The target was a HepT-like domain-containing protein from Moorellaceae.

Target sequence: MKKKTGDDFYLDSVALNLHSFYTAIEKIFEMIADAVDQSKPLGENWHQALLQQMASEIKLIRPPVISKTTRDELDDYRGFRHVVRNVYAFHLSPAKIAPLVESLPELFRRLQVELEGFLEFLEADG

Starting antibody Fv, numbered sequentially along its heavy chain (HC) and light chain (LC): VH: QVQLQQSGTELVMPGASVKMSCKASGYTSVPGSFHWVKQRPGQGLEWIGSIRSDDGDTSHNEKFKGKATLTVDESSSTAYMQLSSLTSEDSAVYFCSRGIIPYRIMDYWGQGTSVTVSS VL: DIVLTQSPAILSVSPGERVSFSCRASQNIGIYLHWYQQRTNESPRLIIKYKKVLASGIPSRFSGSGSGTDFTLSINSVESEDIADYYCQQDASSTLTFGGGTKLELK

The two are predicted to dock like this:
């Protein structure tokens, strides 16, 4: 087994944080699918299907939870997490991680605004 | 938080076209929709159409199909509306508005662009 | 298209009175009904979203209620700054519509 350097520990830490970020967001989406939609996607591609479901309007039930732009950006993080879960980390490189790190602050801000807007809908529906 | 600045007054001849703009500033990294609304003097509000900033998808009031063409430049957060084949019926103030989520509430409004079609 | 019918066309009130605006939809639109205020020579301003949620900065004297097809905007004590035209708007479909408006004026 190759001995890790300080740079390798940094990349592993960043990869774990990116994984945790998407896992937390997906948990929120699962809660919405259960509580509001009363329908969760099934099958081997359910992670991607859940993300698509959150970007879709369900007529007279709820508006989209996130925009198409946010869905597409989150899909990059979903894909990265899939690789981390199924491929040992020694295949990771700064070139694959850097775009995700660079885009995260704006994505998080946008996601926060979109989720706050959805909470306003839920408040009115109650 | 979001501010919408519309282009200036237009004085135009019948049969001409006009293209007006609506620039969003402030909280513009969030995808949403631009909506265009017509108001003739002393009249109510009439929805013309909408365009989504995330994919450019448009919807139009049937009355304005062929009259109004909507575009958006996501990089500059600017929406455009072109009105073609102008007649006196097109003399109005044209508002742009923008919503975030749900994308079809008009949270923010521009100051309006006045269009006068001379007879 | 979903037609929104506002009534009456004009409401005349004295300061301090309670006033209610009616908006009726041609079909069930759930909670997808929003209210706008437009003072003379100004742009419209969002005041109520989803039938009852006050927009940011809107005074608590404004309220909304209703369901399905019948919606009401209320001002519990009219002030001079409330003199304006009021419009309802639906987004239950991708074809957005406004009501014809109700003018609020002083007696």
């Amino acid at each position: 087994m190759k001995k890790k350097t300080g740079d390798d520990f940094y990349l592993d830490s960043v990869a774990l944080n990116l994984h945790s970020f998407y896992t937390a967001i997906e948990k929120i989406f699962e809660m919405i699918a259960d509580a509001v939609d009363q329908s969760k996607p099934l099958g081997e591609n359910w992670h991607q299907a859940l993300l698509q479901q959150m970007a879709s309007e369900i007529k007279l039930i709820r508006p989209p939870v996130i925009s198409k732009t946010t869905r597409d950006e989150l899909d990059d993080y979903r894909g990265f997490r899939h690789v981390v879960r199924n491929v040992y980390a020694f295949h990771l490189s700064p070139a694959k991680i850097a775009p995700l790190v660079e885009s995260l602050p704006e994505l998080f801000r946008r996601l926060q605004v979109e989720l706050e807007g959805f909470l306003e809908f839920l408040e009115a529906d109650g | 938080q979001v501010q919408l600045q519309q282009s200036g007054t237009e004085l135009v001849m019948p049969g001409a076209s006009v293209k007006m703009s609506c620039k969003a500033s402030g909280y513009t990294s969030v995808p949403g929709s631009f909506h265009w609304v017509k108001q003739r003097p002393g009249q109510g509000l009439e929805w013309i159409g909408s365009i989504r900033s995330d994919d450019g998808d448009t919807s139009h009031n049937e009355k304005f199909k062929g009259k109004a063409t909507l575009t958006v430049d996501e990089s500059s957060s600017t929406a455009y509306m072109q009105l073609s084949s102008l007649t006196s019926e097109d003399s109005a103030v044209y508002f742009c508005s923008r919503g975030i989520i749900p994308y079809r509430i008009m949270d923010y409004w521009g100051q309006g662009t006045s269009v006068t079609v001379s007879s | 298209d979903i037609v929104l019918t506002q009534s009456p066309a004009i409401l005349s009130v004295s300061p301090g009175e309670r006033v209610s605006f009616s908006c009726r939809a041609s079909q069930n639109i759930g909670i997808y009904l929003h209210w706008y205020q437009q003072r003379t020579n100004e742009s419209p301003r969002l005041i109520i979203k989803y039938k009852k949620v006050l927009a940011s900065g809107i005074p608590s004297r404004f309220s909304g209620s209703g369901s399905g097809t019948d919606f009401t905007l209320s001002i519990n004590s009219v002030e001079s700054e409330d003199i304006a035209d009021y419009y309802c708007q639906q987004d239950a479909s991708s074809t957005l519509t406004f009501g014809g408006g109700t003018k609020l004026e002083l007696k």

Every structure described here, and every conclusion about binding, was computed rather than measured.

## HC D54->H

In this model, HC D54->H appeared to leave the binder far worse at binding the target than its parent, the best design up to that point. The aspartate, in CDR-H2, had only grazed target S67, K68 and T69, and the histidine variant could not be placed reliably on the target. A bulkier ring without the negative charge may have fitted poorly beside the lysine. The starting design remained the parent.

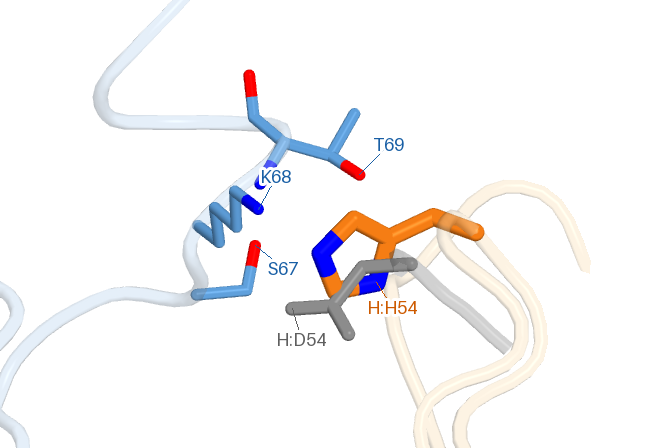
HC D54->H near target S67, K68 and T69, with the variant laid onto the parent's pose, the old side chain gray, the new one orange and target residues blue. The close-ups each come from a single predicted structure, whose polar contacts are dashed; a bond that most other predictions lack is treated as absent in the text.

## HC Y103->F

The short version for HC Y103->F was that better binding was likely. The CDR-H3 tyrosine had made only marginal contact with target P64, whereas the phenylalanine settled against P63, E114, G117 and F118. A glycine leaves room on a helix surface for a ring, and the neighbouring proline and phenylalanine offer nonpolar faces. Removing the hydroxyl, which is costly to bury without a partner, probably let the ring occupy this hollow. The variant became the parent.

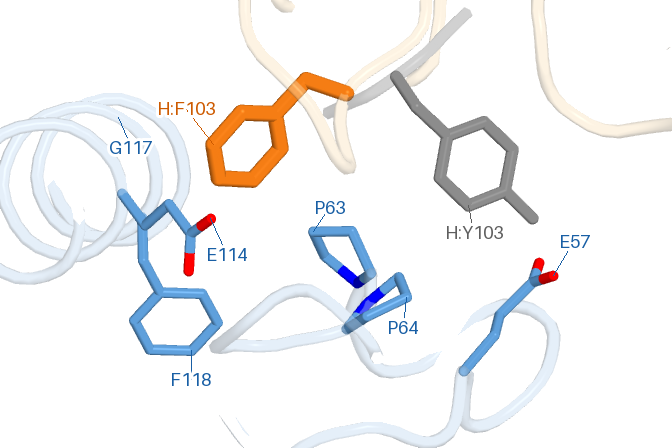
HC Y103->F with target E57, P63, P64, E114, G117 and F118.

## HC S33->I

One would have expected the HC S33->I variant to bind the target far more weakly than the parent. The serine, in CDR-H1, had no persistent contact with the target, and the variant yielded no dependable complex. The contacts did not explain this result, although a larger, branched side chain might have disturbed the binder's own loops. The serine was kept.

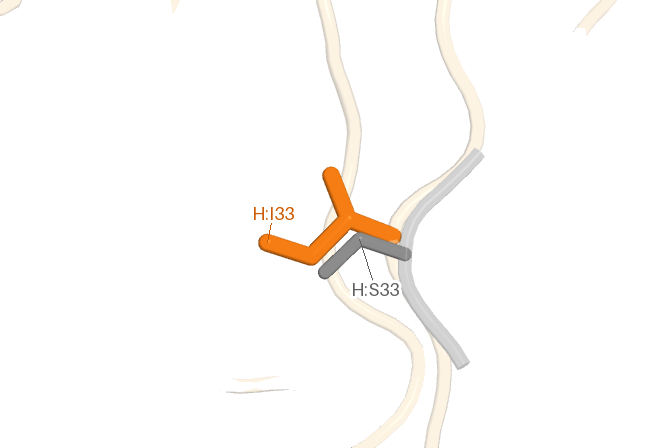
HC S33->I, with no target residue close enough to be drawn.

## HC F103->W

With HC F103->W, the binder was predicted to hold the target much less firmly. The phenylalanine's fit against target P63, E114, G117 and F118 gave way to an uncertain binding mode. Tryptophan and tyrosine are both larger than phenylalanine and both carry a polar group, so the site appeared to prefer a compact, wholly nonpolar ring. The mutation was discarded.

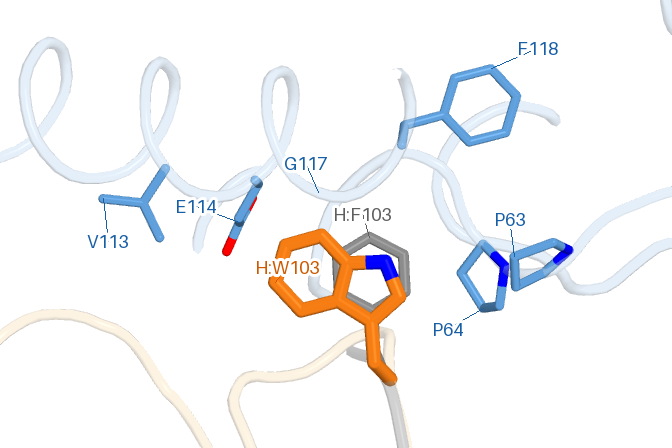
HC F103->W with target P63, P64, V113, E114, G117 and F118.

## HC D55->N

For HC D55->N, the computed consequence was that binding worsened sharply. This CDR-H2 aspartate had formed a salt bridge with target K68, and its replacement left the binder without a trustworthy position on the target. Asparagine is almost the same size but neutral, which suggested that the charge mattered in this parent. The aspartate stayed.

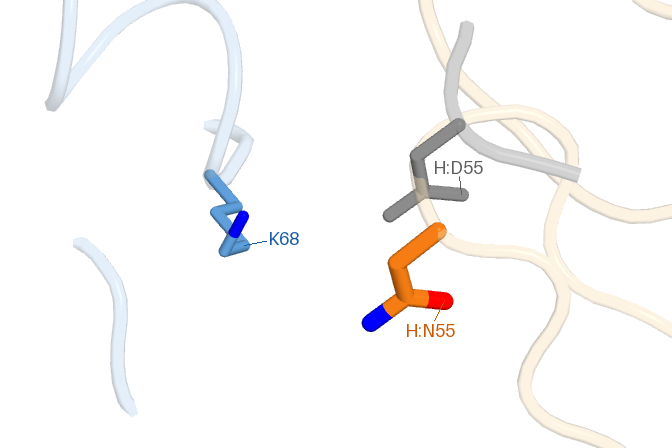
HC D55->N beside target K68.

## LC Y50->F

In the model, LC Y50->F appeared to make the binder much worse at binding the target. The CDR-L2 tyrosine had rested against target E120, F121 and A124, but no reliable complex emerged with phenylalanine. The hydroxyl had no identified hydrogen bond to the target, so the contacts did not account for the loss; it may have suited the polar surroundings of E120 or supported the loop. The parent was unchanged.

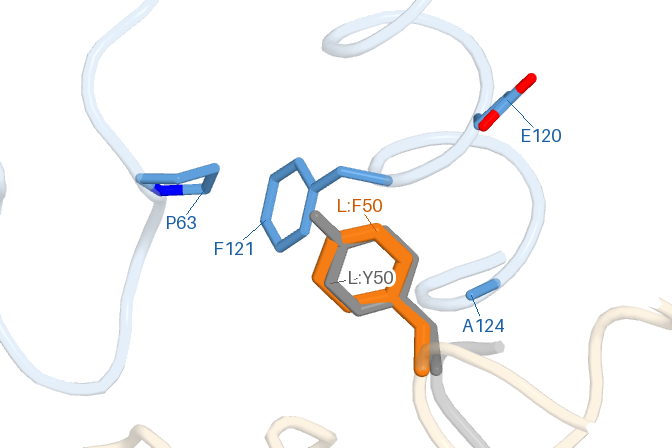
LC Y50->F with target P63, E120, F121 and A124.

## HC D55->P

In short, HC D55->P likely meant far worse binding. Proline could not reproduce the aspartate's salt bridge with target K68, and the variant's placement was again uncertain. Loss of charge was the explanation common to both substitutions here, though proline may also have strained the CDR-H2 backbone. The mutation was not carried forward.

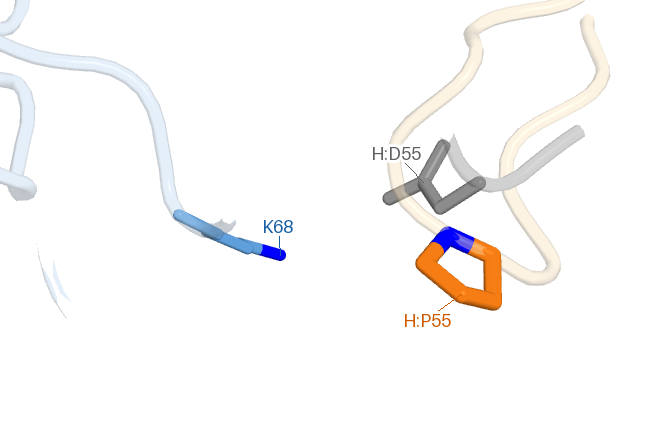
HC D55->P beside target K68.

## LC Y32->F

The LC Y32->F variant was expected to bind the target far more tightly than the parent. The CDR-L1 tyrosine had lain against target L60, P63 and F121, and the phenylalanine kept these contacts while adding R62. This largely nonpolar patch probably accommodated a ring better without its hydroxyl.

Elsewhere, HC P102 came to rest against target S67, and the salt bridge between HC D55 and target K68 was lost. That ion pair was therefore not essential in every background, despite the earlier results at HC D55. The variant became the parent, carrying both phenylalanines.

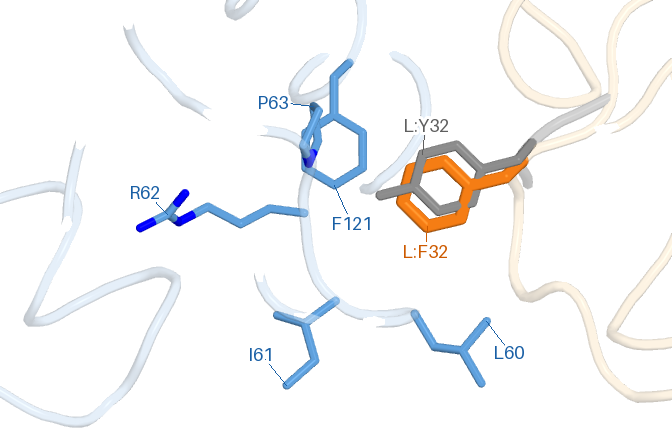
LC Y32->F with target L60, I61, R62, P63 and F121.

## LC K52->H

With LC K52->H, the modelled binder held the target far less firmly. The CDR-L2 lysine had leaned on target A124; histidine did likewise and added a hydrogen bond to that residue's backbone. HC R104 also gained a salt bridge with target E57. However, HC P102 parted from target S67, LC Y50 from E120 and LC V53 from E123. A short, mostly neutral ring may have been a poor substitute for a flexible cation near this acidic helix end. The lysine was retained.

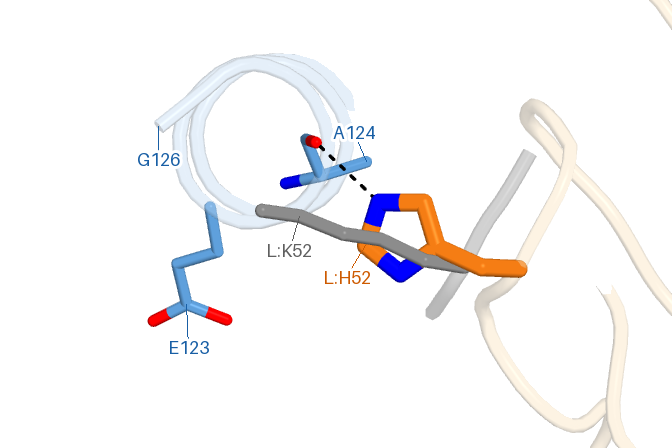
LC K52->H with target E123, A124 and G126.

## HC D54->E

Under HC D54->E, predicted binding deteriorated greatly. In this parent the aspartate donated no bulk to the interface but formed a hydrogen bond with target T69. Glutamate also bonded to T69, reached the backbone of K68 and T69, and lay against K68. In addition, HC P31 met target R110, and HC D55 and R104 formed salt bridges with target K68 and E57, respectively.

These added contacts did not explain the decline. Since both histidine and glutamate fared badly, the position may have required aspartate's short reach as much as its charge. The parent stood.

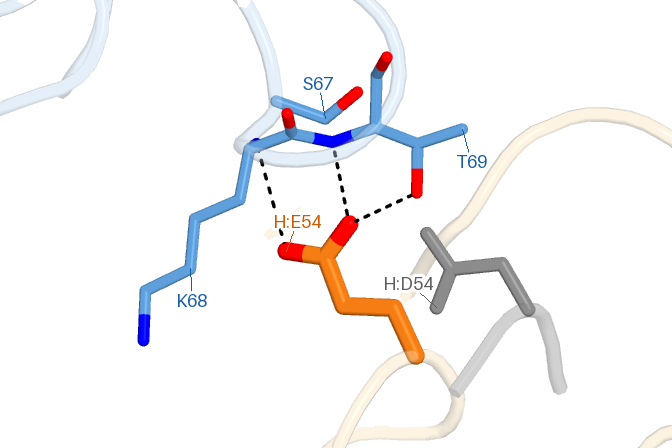
HC D54->E with target S67, K68 and T69.

## HC S29->F

In this model, HC S29->F appeared to leave the binder far worse at binding the target. The CDR-H1 serine had brushed target R109, while the phenylalanine found no stable partner. HC V30 lost its contacts with target R110 and V113, and HC I100 also left V113. Gains between HC P31 and target R110, and between HC R104 and target E57, evidently did not compensate. The ring probably displaced the loop from the target helix, and the mutation was dropped.

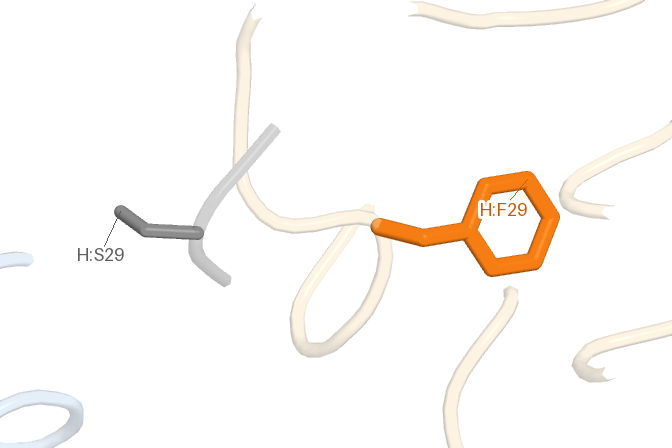
HC S29->F, with the parent laid onto the variant's pose and no target residue close enough to be drawn.

## HC S29->W

The short version for HC S29->W was that worse binding was likely. Unlike the serine, tryptophan lay fully against target R109, a common arrangement for an indole and an arginine. HC P31 gained contact with target R110, and salt bridges joined HC D55 to target K68 and HC R104 to target E57, but HC P102 lost target S67. The contact with R109 may have made tryptophan less damaging than phenylalanine, yet neither aromatic matched the small serine, which was kept.

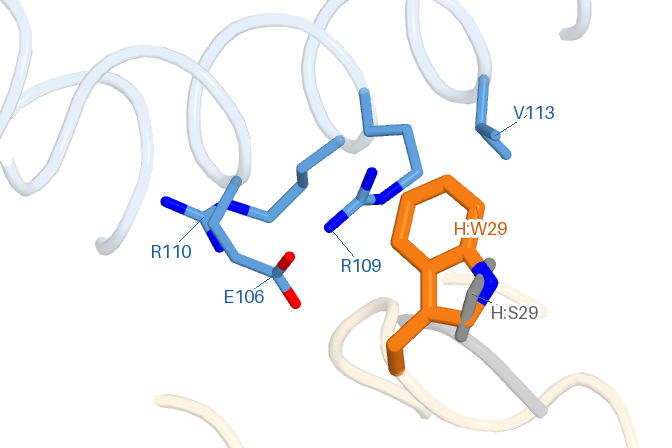
HC S29->W with target E106, R109, R110 and V113.

## LC K52->R

One would have expected the LC K52->R variant to bind the target about as tightly as the parent. Arginine preserved the lysine's contact with target A124 and added hydrogen bonds to the backbone of E123 and A124. Taken with the histidine result, this suggested that a long, positive side chain mattered more here than backbone hydrogen bonding. With no clear gain, the parent kept its lysine.

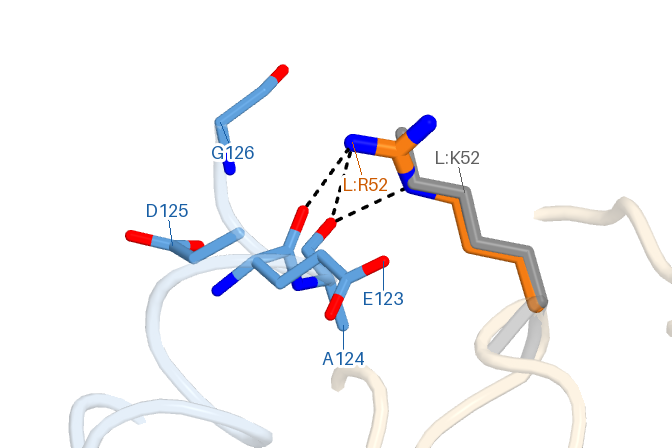
LC K52->R with target E123, A124, D125 and G126.

## LC G30->A

With LC G30->A, the binder was predicted to hold the target more firmly. The CDR-L1 glycine had scarcely reached target L60, whereas the alanine methyl sat against it. This probably filled a small gap at the edge of the nonpolar patch used by LC F32, and may also have stiffened the loop. The variant became the parent.

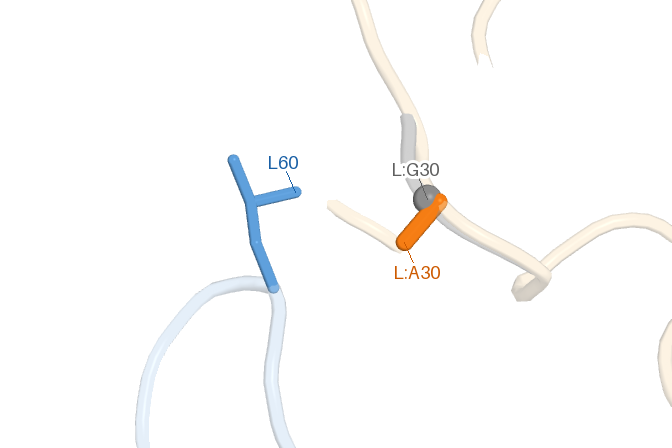
LC G30->A beside target L60.

## LC A30->F

For LC A30->F, the modelled consequence was that binding worsened. Phenylalanine kept the alanine's contact with target L60 and extended to I61 and F121, while HC Y27 gained contact with target V113. The wider contact did not explain the outcome, but the series of glycine, alanine and phenylalanine suggested that a methyl fitted comfortably where a ring did not. The alanine was retained.

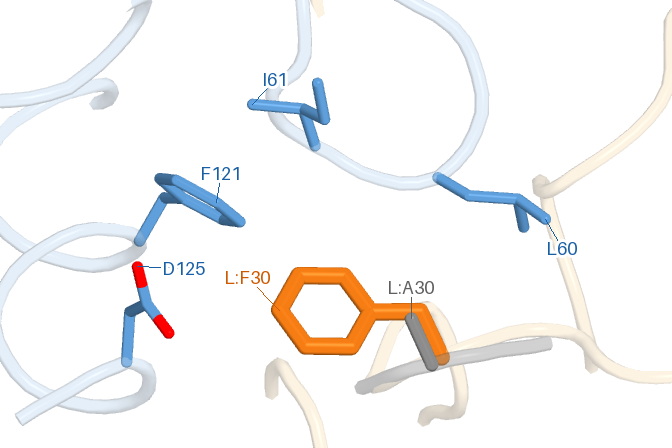
LC A30->F with target L60, I61, F121 and D125.

## The resulting design and the target's preferences

The best design overall combined HC Y103->F, LC Y32->F and LC G30->A. It was predicted to bind far better than the starting design, with a confidently modelled interface.

Its sequence was: VH: QVQLQQSGTELVMPGASVKMSCKASGYTSVPGSFHWVKQRPGQGLEWIGSIRSDDGDTSHNEKFKGKATLTVDESSSTAYMQLSSLTSEDSAVYFCSRGIIPFRIMDYWGQGTSVTVSS VL: DIVLTQSPAILSVSPGERVSFSCRASQNIAIFLHWYQQRTNESPRLIIKYKKVLASGIPSRFSGSGSGTDFTLSINSVESEDIADYYCQQDASSTLTFGGGTKLELK

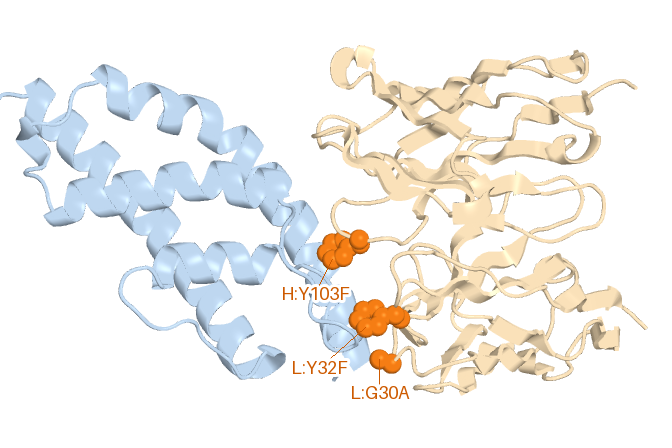
The whole final complex, with the target pale blue, the binder pale orange and the side chains that differ from the start shown as orange spheres.

The predictions favored closely fitted nonpolar side chains at the centre of the interface: phenylalanine at HC 103 against target P63, E114, G117 and F118, phenylalanine at LC 32 against target L60, R62, P63 and F121, and alanine at LC 30 beside target L60. Around these, HC V30 and I100 covered target V113, HC P102 lay along target P64, I66 and S67, and LC I31 and Y50 covered target F121 and A124.

At the margins, the predictions favored polar residues. These were aspartate at HC 54, bonded to target T69; serine at HC 29, whose backbone bonded to target R109; and lysine or arginine at LC 52, beside target A124. Salt bridges linked HC D57 to target K68, HC R104 to target E57 and LC K49 to target E120, although these binder positions were never varied. Aspartate was also preferred at HC 55 when tested, even though it did not pair with K68 in the final model.

The changes to avoid were added bulk at HC 29, 33, 54 and 103, a large ring at LC 30, histidine at LC 52, and removal of the LC Y50 hydroxyl. Extra contacts alone did not signal better predicted binding; the gains came from adding a single methyl or removing a hydroxyl where the target surface was largely nonpolar.